Variants of a minibinder against a mannose-6-phosphate isomerase domain protein

The binder covers a patch of loops and neighbouring strands where prolines lie among polar and charged side chains. This surface belongs to the target, a mannose-6-phosphate isomerase type II C-terminal domain-containing protein. All structures and binding outcomes described here are computed rather than measured.

Target sequence: MEVFDFNKIKAHPYNERNKNVLHSQDNFKVRIIKLPPNGNMPQCEMKSSVIFYIIKGMAQVTIDKEQKIVKEGQCLITKPAMLSLRTEEGVKIMAVQIELSHKECA

Starting binder, 85 residues: GKRRQIRRVFVKIQALLEKAAGEDKKYRPFLEDFLEIKEDNEAGDDLEYIYFTTAEILNNFAEKKPKYAGTAYELIRQLKRIMAQ

Folding the sequences together gives this model.
């Protein structure tokens, strides 16, 4: 059993995002995503369902051709899709990838 | 040691970001994000974490404010040299 305190966890920058995997098991993976101001996560194909909970800040999430603004305290849930993120002021996200079949972009 | 040298570069980084934020408040988030990393450095956090996180902030800042990009890139290089010692 693991307990994570997101107020204390220091997220590594995007180019070291492999260090941001907090938990991994057969049917799901939990990671933290932190993007600085003017940051983005490039578009990639997500072949698993994803839950994004915004811990702090705000992100513009593009899912296929649809855009949603998700802010602190909000949770976005999506099926497999082409996904990208952008943030003007910075964002910290808990991401859960469910039914993983291959490596994802986050 | 390396941490003291990083603090000296951090003075310059803070001054740069304060100048940019003073010119236009849209740059204040870069300063605020950096100040969190400055506190992490004072708390003795891992030096590679400090370096890579600071570099990410400055790279994104330079991309948004080309006027100061050269200065931002030079400050990243100074940090990189310290890490290589």
């Amino acid at each position: 059993m693991e307990v994570f305190d997101f107020n204390k966890i220091k997220a590594h920058p995007y180019n070291e995002r492999n260090k941001n995997v907090l938990h991994s098991q057969d049917n799901f993976k939990v990671r933290i995503i932190k993007l600085p101001p003017n940051g983005n996560m490039p578009q990639c194909e997500m072949k698993s369902s994803v839950i994004f909970y915004i811990i702090k800040g705000m992100a513009q999430v593009t899912i296929d051709k649809e855009q949603k603004i998700v802010k602190e305290g909000q949770c976005l849930i999506t099926k497999p899709a082409m996904l990208s993120l952008r943030t003007e002021e910075g964002v910290k996200i808990m991401a859960v990838q469910i039914e993983l079949s291959h490596k994802e972009c986050a | 040691g390396k941490r003291r040298q990083i603090r000296r570069v951090f003075v310059k980084i803070q001054a740069l970001l304060e100048k940019a934020a003073g010119e236009d408040k849209k740059y204040r988030p870069f300063l605020e994000d950096f100040l969190e990393i400055k506190e992490d450095n004072e708390a003795g956090d891992d030096l590679e974490y400090i370096y890579f996180t600071t570099a990410e902030i400055l790279n994104n800042f330079a991309e948004k404010k080309p006027k100061y990009a050269g200065t931002a890139y030079e400050l990243i290089r100074q940090l990189k040299r310290i890490m290589a010692q």

In the starting model, binder helix 2 sets P29, F30 and D33 against target P37. Along binder helix 3, F52 and E56 lie on target P13, while N60 meets target P36, P37 and N38. Salt bridges join binder D40 and D45 to target K10, binder E36 to target K56, and binder K64 to target E88. Each round is compared with the reference, meaning the best design so far.

Round 1. With D33Y, the binder is predicted to grip the target better. The aspartate on helix 2 touches only target P37, whereas the tyrosine extends over K34 and P36 as well. Proline rings offer a carboxylate little in return for lost water, so a less polar partner probably suits them. Y33 is carried forward in the new reference.

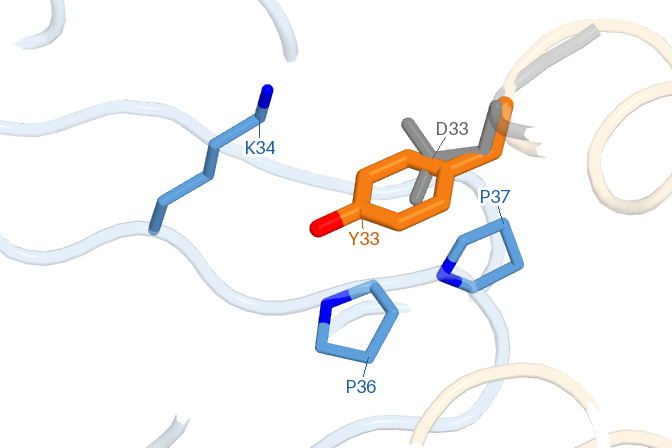
D33Y beside target K34, P36 and P37, with the old side chain in gray, the new one in orange and target residues in blue. Only one of the repeated predictions is pictured each time, with dashes for its possible hydrogen bonds; the text follows the consensus of the predictions, so the two can differ.

Round 2. Upon E56L/E63T, the complex is predicted to form less readily. Both positions are on helix 3. E56 lies across target P13 and P36, but leucine keeps only P36. E63 hydrogen-bonds to target N38, which threonine hardly reaches, and binder F52 also loses target E16. Either mutation could be responsible, and neither is kept.

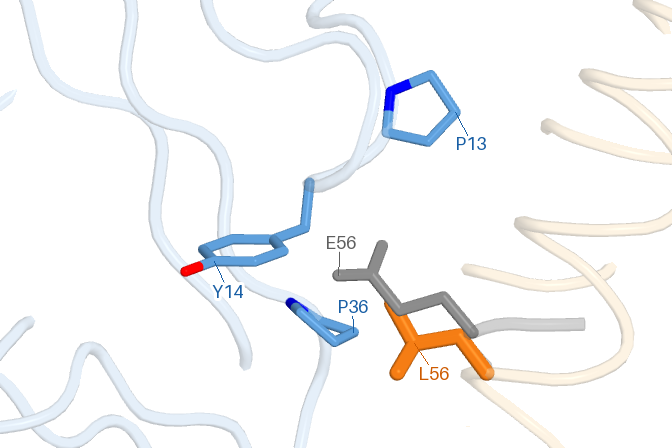
E56L with target P13, Y14 and P36.

Round 3. N60Q in the binder is expected to leave affinity about intact. On helix 3, N60 hydrogen-bonds to the backbone of target P37 and N38. The longer glutamine gives up that arrangement, but rests on P36 and N38 and makes its own hydrogen bond to N38. The exchange appears roughly even, and the reference stands.

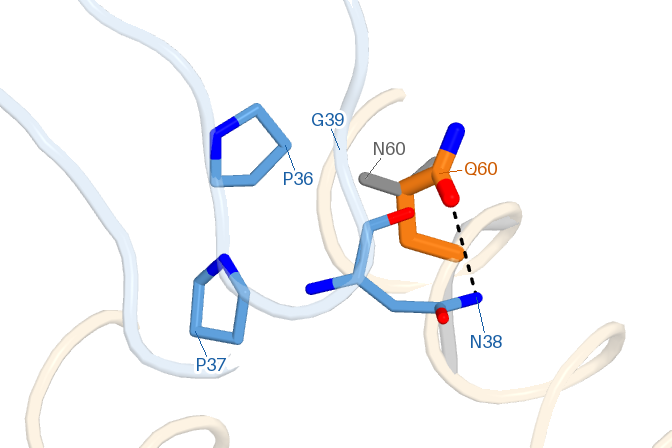
N60Q with target P36, P37, N38 and G39.

Round 4. With F52Y, the predicted grip is about the same. Either ring on helix 3 lies against target P13 and E16, and the added hydroxyl finds no new partner, which may be why it makes so little difference. The reference keeps F52.

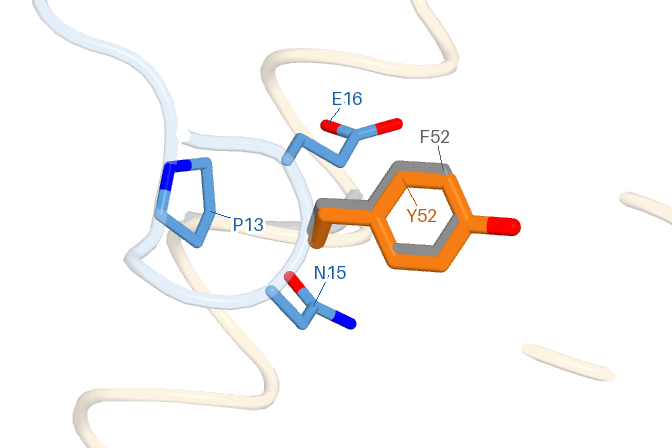
F52Y near target P13, N15 and E16.

Round 5. Upon Y33Q/F52D, the complex is expected to form less readily. Glutamine retains target P37 but loses K34 and P36, while aspartate stays on P13 and brings a negative charge close to target E16. Binder I57 and N60 also lose their contacts with P37. Charge repulsion and a more polar residue against the prolines are both plausible costs, though this pair cannot separate them. Both mutations are dropped.

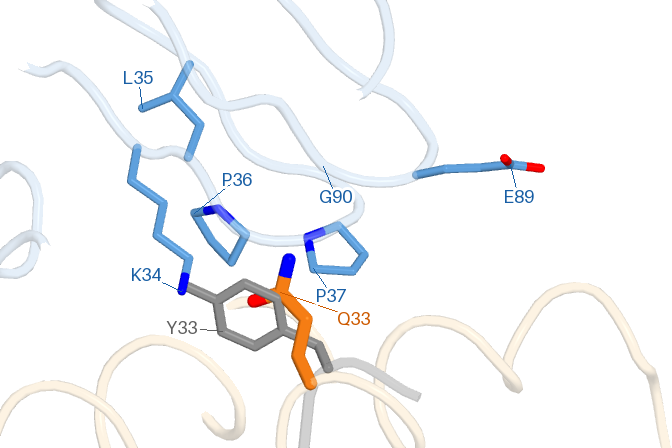
Y33Q with target K34 through P37, E89 and G90.

Round 6. N60L is expected to leave affinity much as it is. Leucine cannot make the amide's hydrogen bonds to the target backbone, but it covers target P36, N38 and G39, and its own backbone still bonds to N38. Nonpolar contact seems able to stand in for the amide. Binder F52 also comes away from target P13 and E16, with no evident net cost. The reference is unchanged.

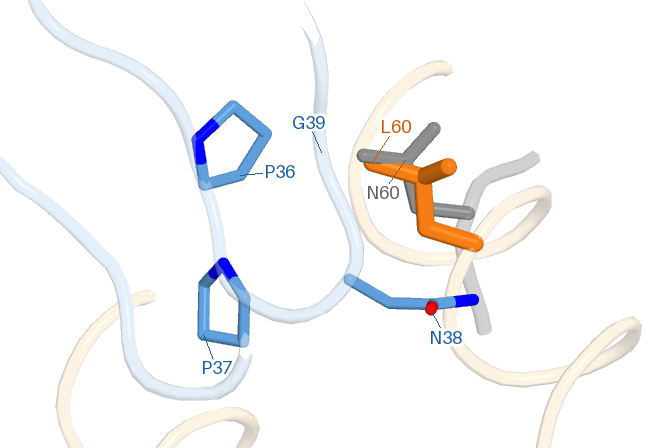
N60L alongside target P36 through G39.

Round 7. With E56V, the modelled binder grips the target worse. The short, branched valine loses target P13 and only grazes P36. Binder Y49 picks up P13, while F52 loses target E16. Together with round 2, this suggests that position 56 benefits from glutamate's reach or polarity, and E56 stays.

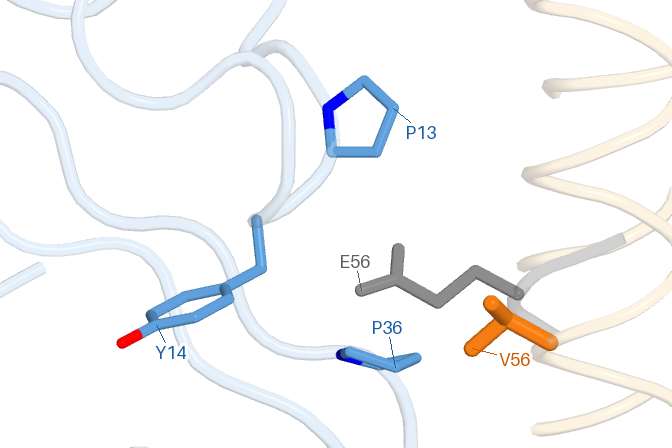
E56V with target P13, Y14 and P36.

Round 8. Upon N60D, the complex is predicted to form far less readily, and the mutation is dropped. The binder cannot be placed reliably, so there are no new contacts to inspect. Aspartate is about the size of asparagine, but its side chain cannot donate hydrogen bonds to the backbone of target P37 and N38. Neither can leucine, which is tolerated, so the likelier problem is a negative charge near backbone carbonyls.

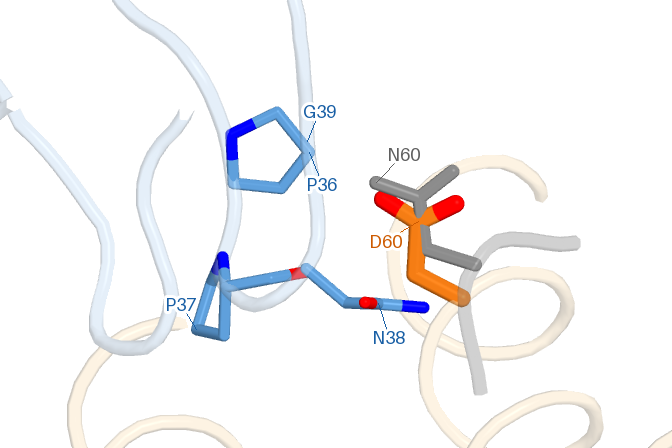
N60D shown with target P36 through G39.

Round 9. Y33I in the binder is expected to preserve affinity. Isoleucine keeps target P37 and gives up K34 and P36, while binder I57 and N60 lose their P37 contacts and N60 gains P36. Since the original aspartate also touches only P37, the benefit in round 1 may owe more to replacing a charge with nonpolar surface than to the ring's wider footprint. The reference retains Y33.

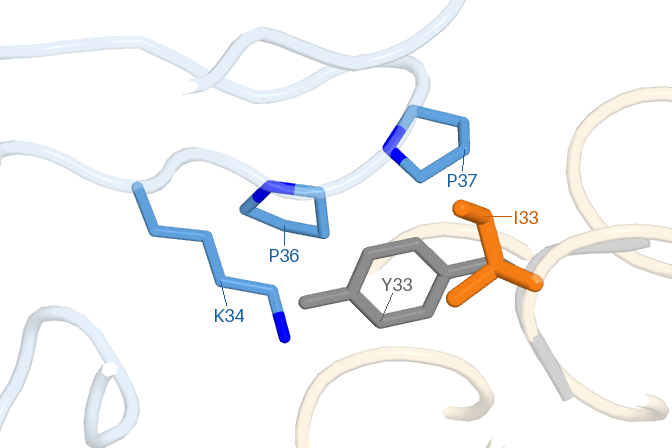
Y33I beside target K34, P36 and P37.

Round 10. With E63H, the binder is predicted to hold the target about as well. Glutamate's hydrogen bond to target N38 gives way to a glancing contact, so that bond appears dispensable. This points toward E56L as the costlier part of round 2, although threonine at 63 is not tested alone. E63 remains.

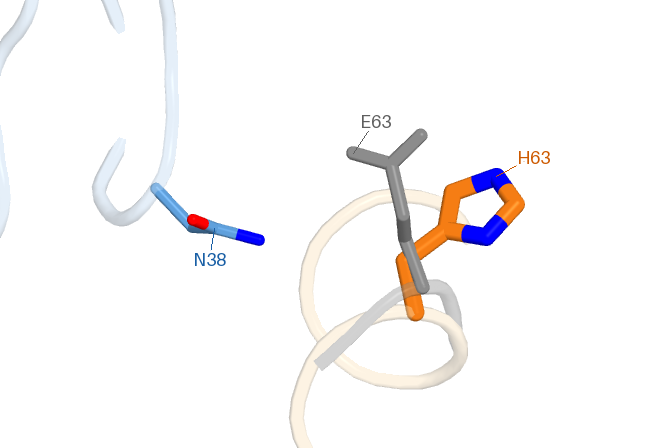
E63H next to target N38.

Round 11. Upon F30L, the modelled complex forms less readily. From helix 2, phenylalanine spans target P37 and N38, whereas leucine reaches only P37. Binder I57 shifts from target P37 to P36, and N60 loses hydrogen bonds to P37 and N38. The ring probably helps seat this target segment against both helices, and F30 is retained.

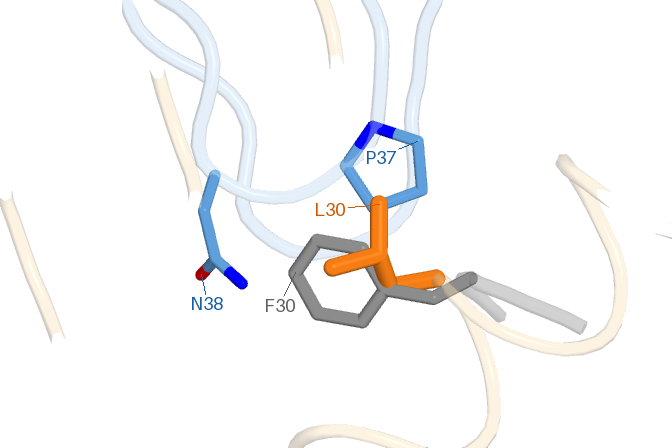
F30L with target P37 and N38.

Round 12. I57R is expected to lower affinity sharply. In the reference, this helix 3 isoleucine rests against target P37, but the arginine variant yields no trustworthy arrangement of the complex. A long, charged side chain may simply have no room so close to the proline. The reference stands.

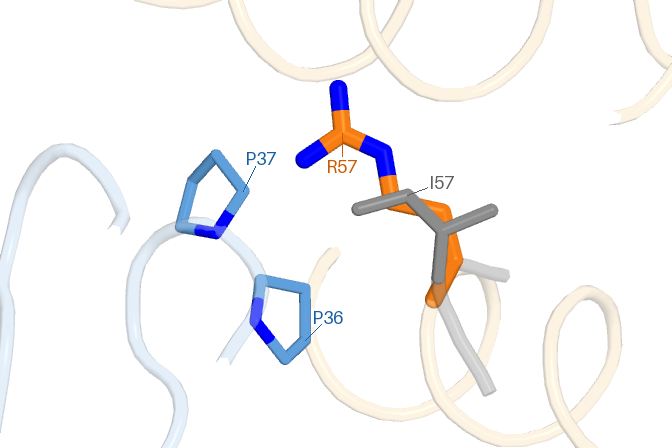
I57R shown with target P36 and P37.

Round 13. With I57A, the binder is predicted to grip the target better. Alanine gives up isoleucine's contact with target P37 and merely brushes P36, so the contacts alone do not explain the gain. One reading, consistent with the arginine result, is that space is tight and a small residue lets the surrounding interface settle. A57 joins Y33 in the new reference.

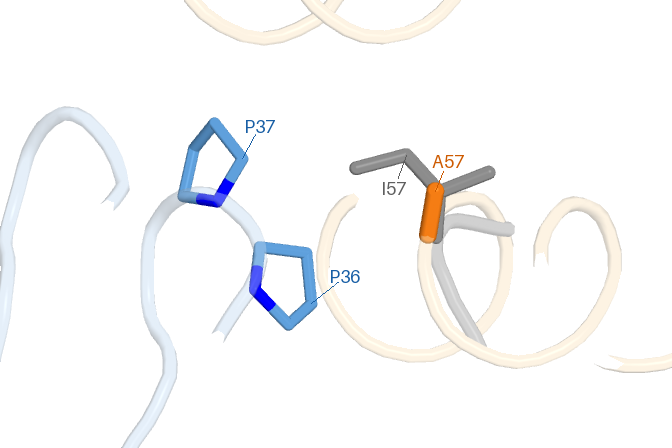
I57A with target P36 and P37.

Round 14. Upon A43E, the complex is predicted to form about as readily. The alanine on helix 2 has no persistent target contact, while glutamate makes a salt bridge to target K10. That lysine already pairs with binder D40 and D45, so another acid probably has little to add. The mutation is not carried forward.

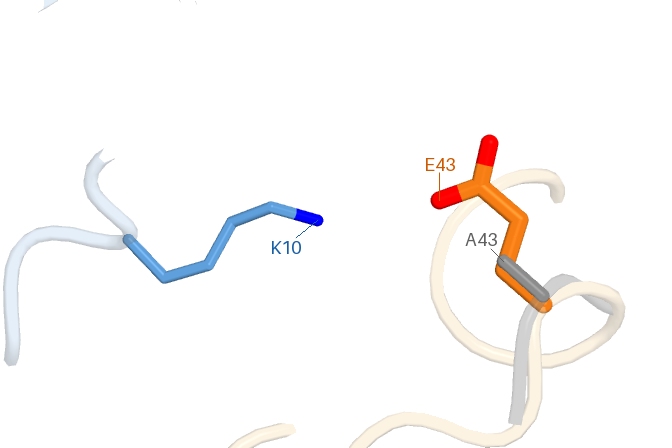
A43E beside target K10.

Round 15. F52G/Y68K in the binder is expected to raise affinity greatly. Glycine removes the ring that lies on target P13 and E16, leaving only a faint contact with P13. Position 68, in a binder loop, has no lasting target contact as either tyrosine or lysine, and binder N60 loses its hydrogen bond to the backbone of target N38. These contacts do not account for the gain. Relief of crowding at 52 or an indirect effect from 68 is possible, but neither mutation is isolated. Both enter the new reference.

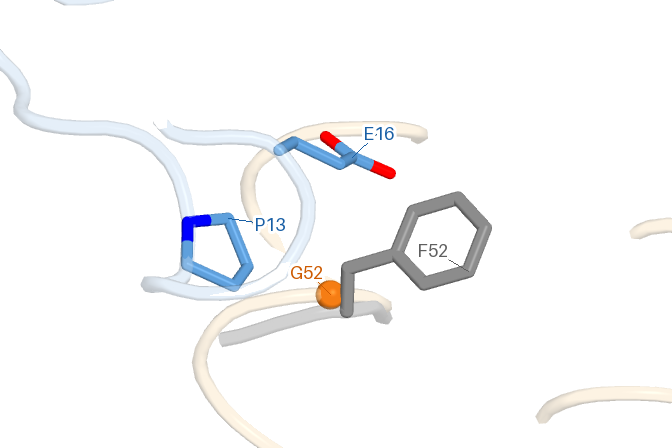
F52G with target P13 and E16.

Round 16. With Y33F, the predicted grip is about the same. Phenylalanine covers target K34, P36 and P37 just as tyrosine does, and binder A57 comes into fuller contact with P36. The hydroxyl appears unnecessary, in keeping with the tolerance for isoleucine. The reference keeps Y33.

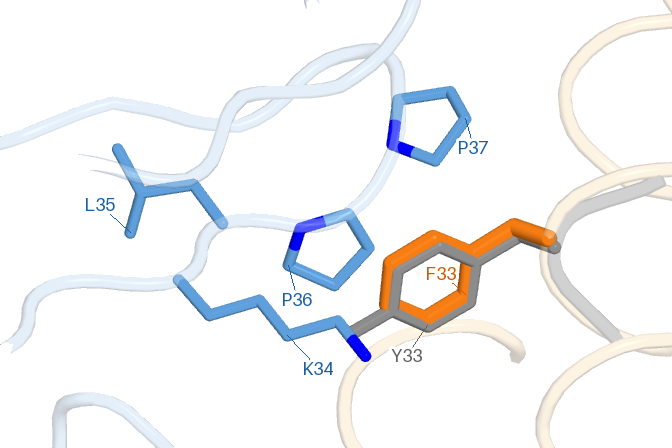
Y33F alongside target K34, L35, P36 and P37.

Round 17. Upon F30N/Y33I, the complex is predicted to form far less readily. Both aromatic rings that meet target P37 are gone, and the model finds no dependable placement for the binder. Because Y33I is tolerated in an earlier reference and even F30L is costly, the small, polar asparagine at 30 is the stronger suspect, although the losses may compound each other. Neither mutation is kept.

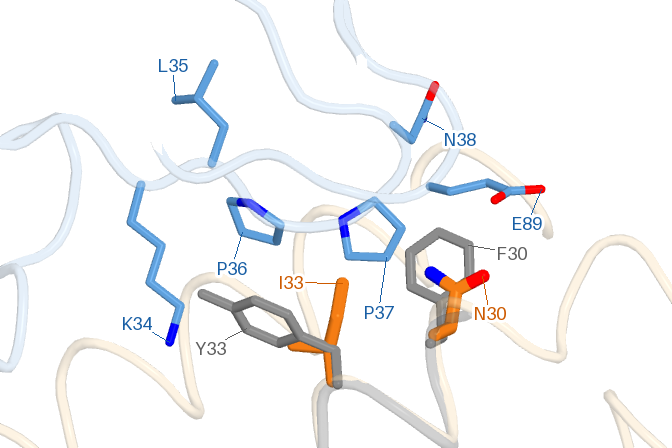
F30N/Y33I laid onto the earlier design's pose, with target K34 through N38 and E89.

The best design overall is the round 15 variant, which carries D33Y/F52G/I57A/Y68K. It is predicted to bind far better than the starting design, and its interface is modelled with confidence.

Final binder: GKRRQIRRVFVKIQALLEKAAGEDKKYRPFLEYFLEIKEDNEAGDDLEYIYGTTAEALNNFAEKKPKKAGTAYELIRQLKRIMAQ

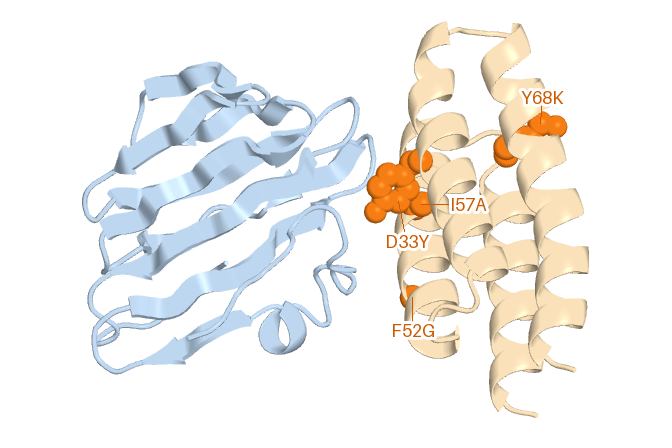
The whole final complex, with the target in pale blue, the binder in pale orange and side chains that differ from the start as orange spheres.

The predictions favor a binder that meets target P36, P37 and N38 with largely nonpolar surface and leaves them room. On the binder, that means phenylalanine at 30, a hydrophobic residue at 33 (tyrosine, phenylalanine or isoleucine) and a small one, alanine, at 57. Position 60 accepts neutral asparagine, glutamine or leucine. Glutamate is preferred at 56, where in the final model it spans target P13 and P36 and hydrogen-bonds to the backbone of Y14. A ring at 52 appears unnecessary, with glycine there favored in combination with lysine at 68.

Around this centre, the best model keeps the salt bridges to target K10, K56 and E88, though their binder partners are never varied and an extra acid near K10 brings no clear predicted gain. The changes to avoid are a smaller or polar residue at binder position 30, a short hydrophobic one at 56 and, especially, a charge pressed against the target's proline pair, such as arginine at 57 or aspartate at 60.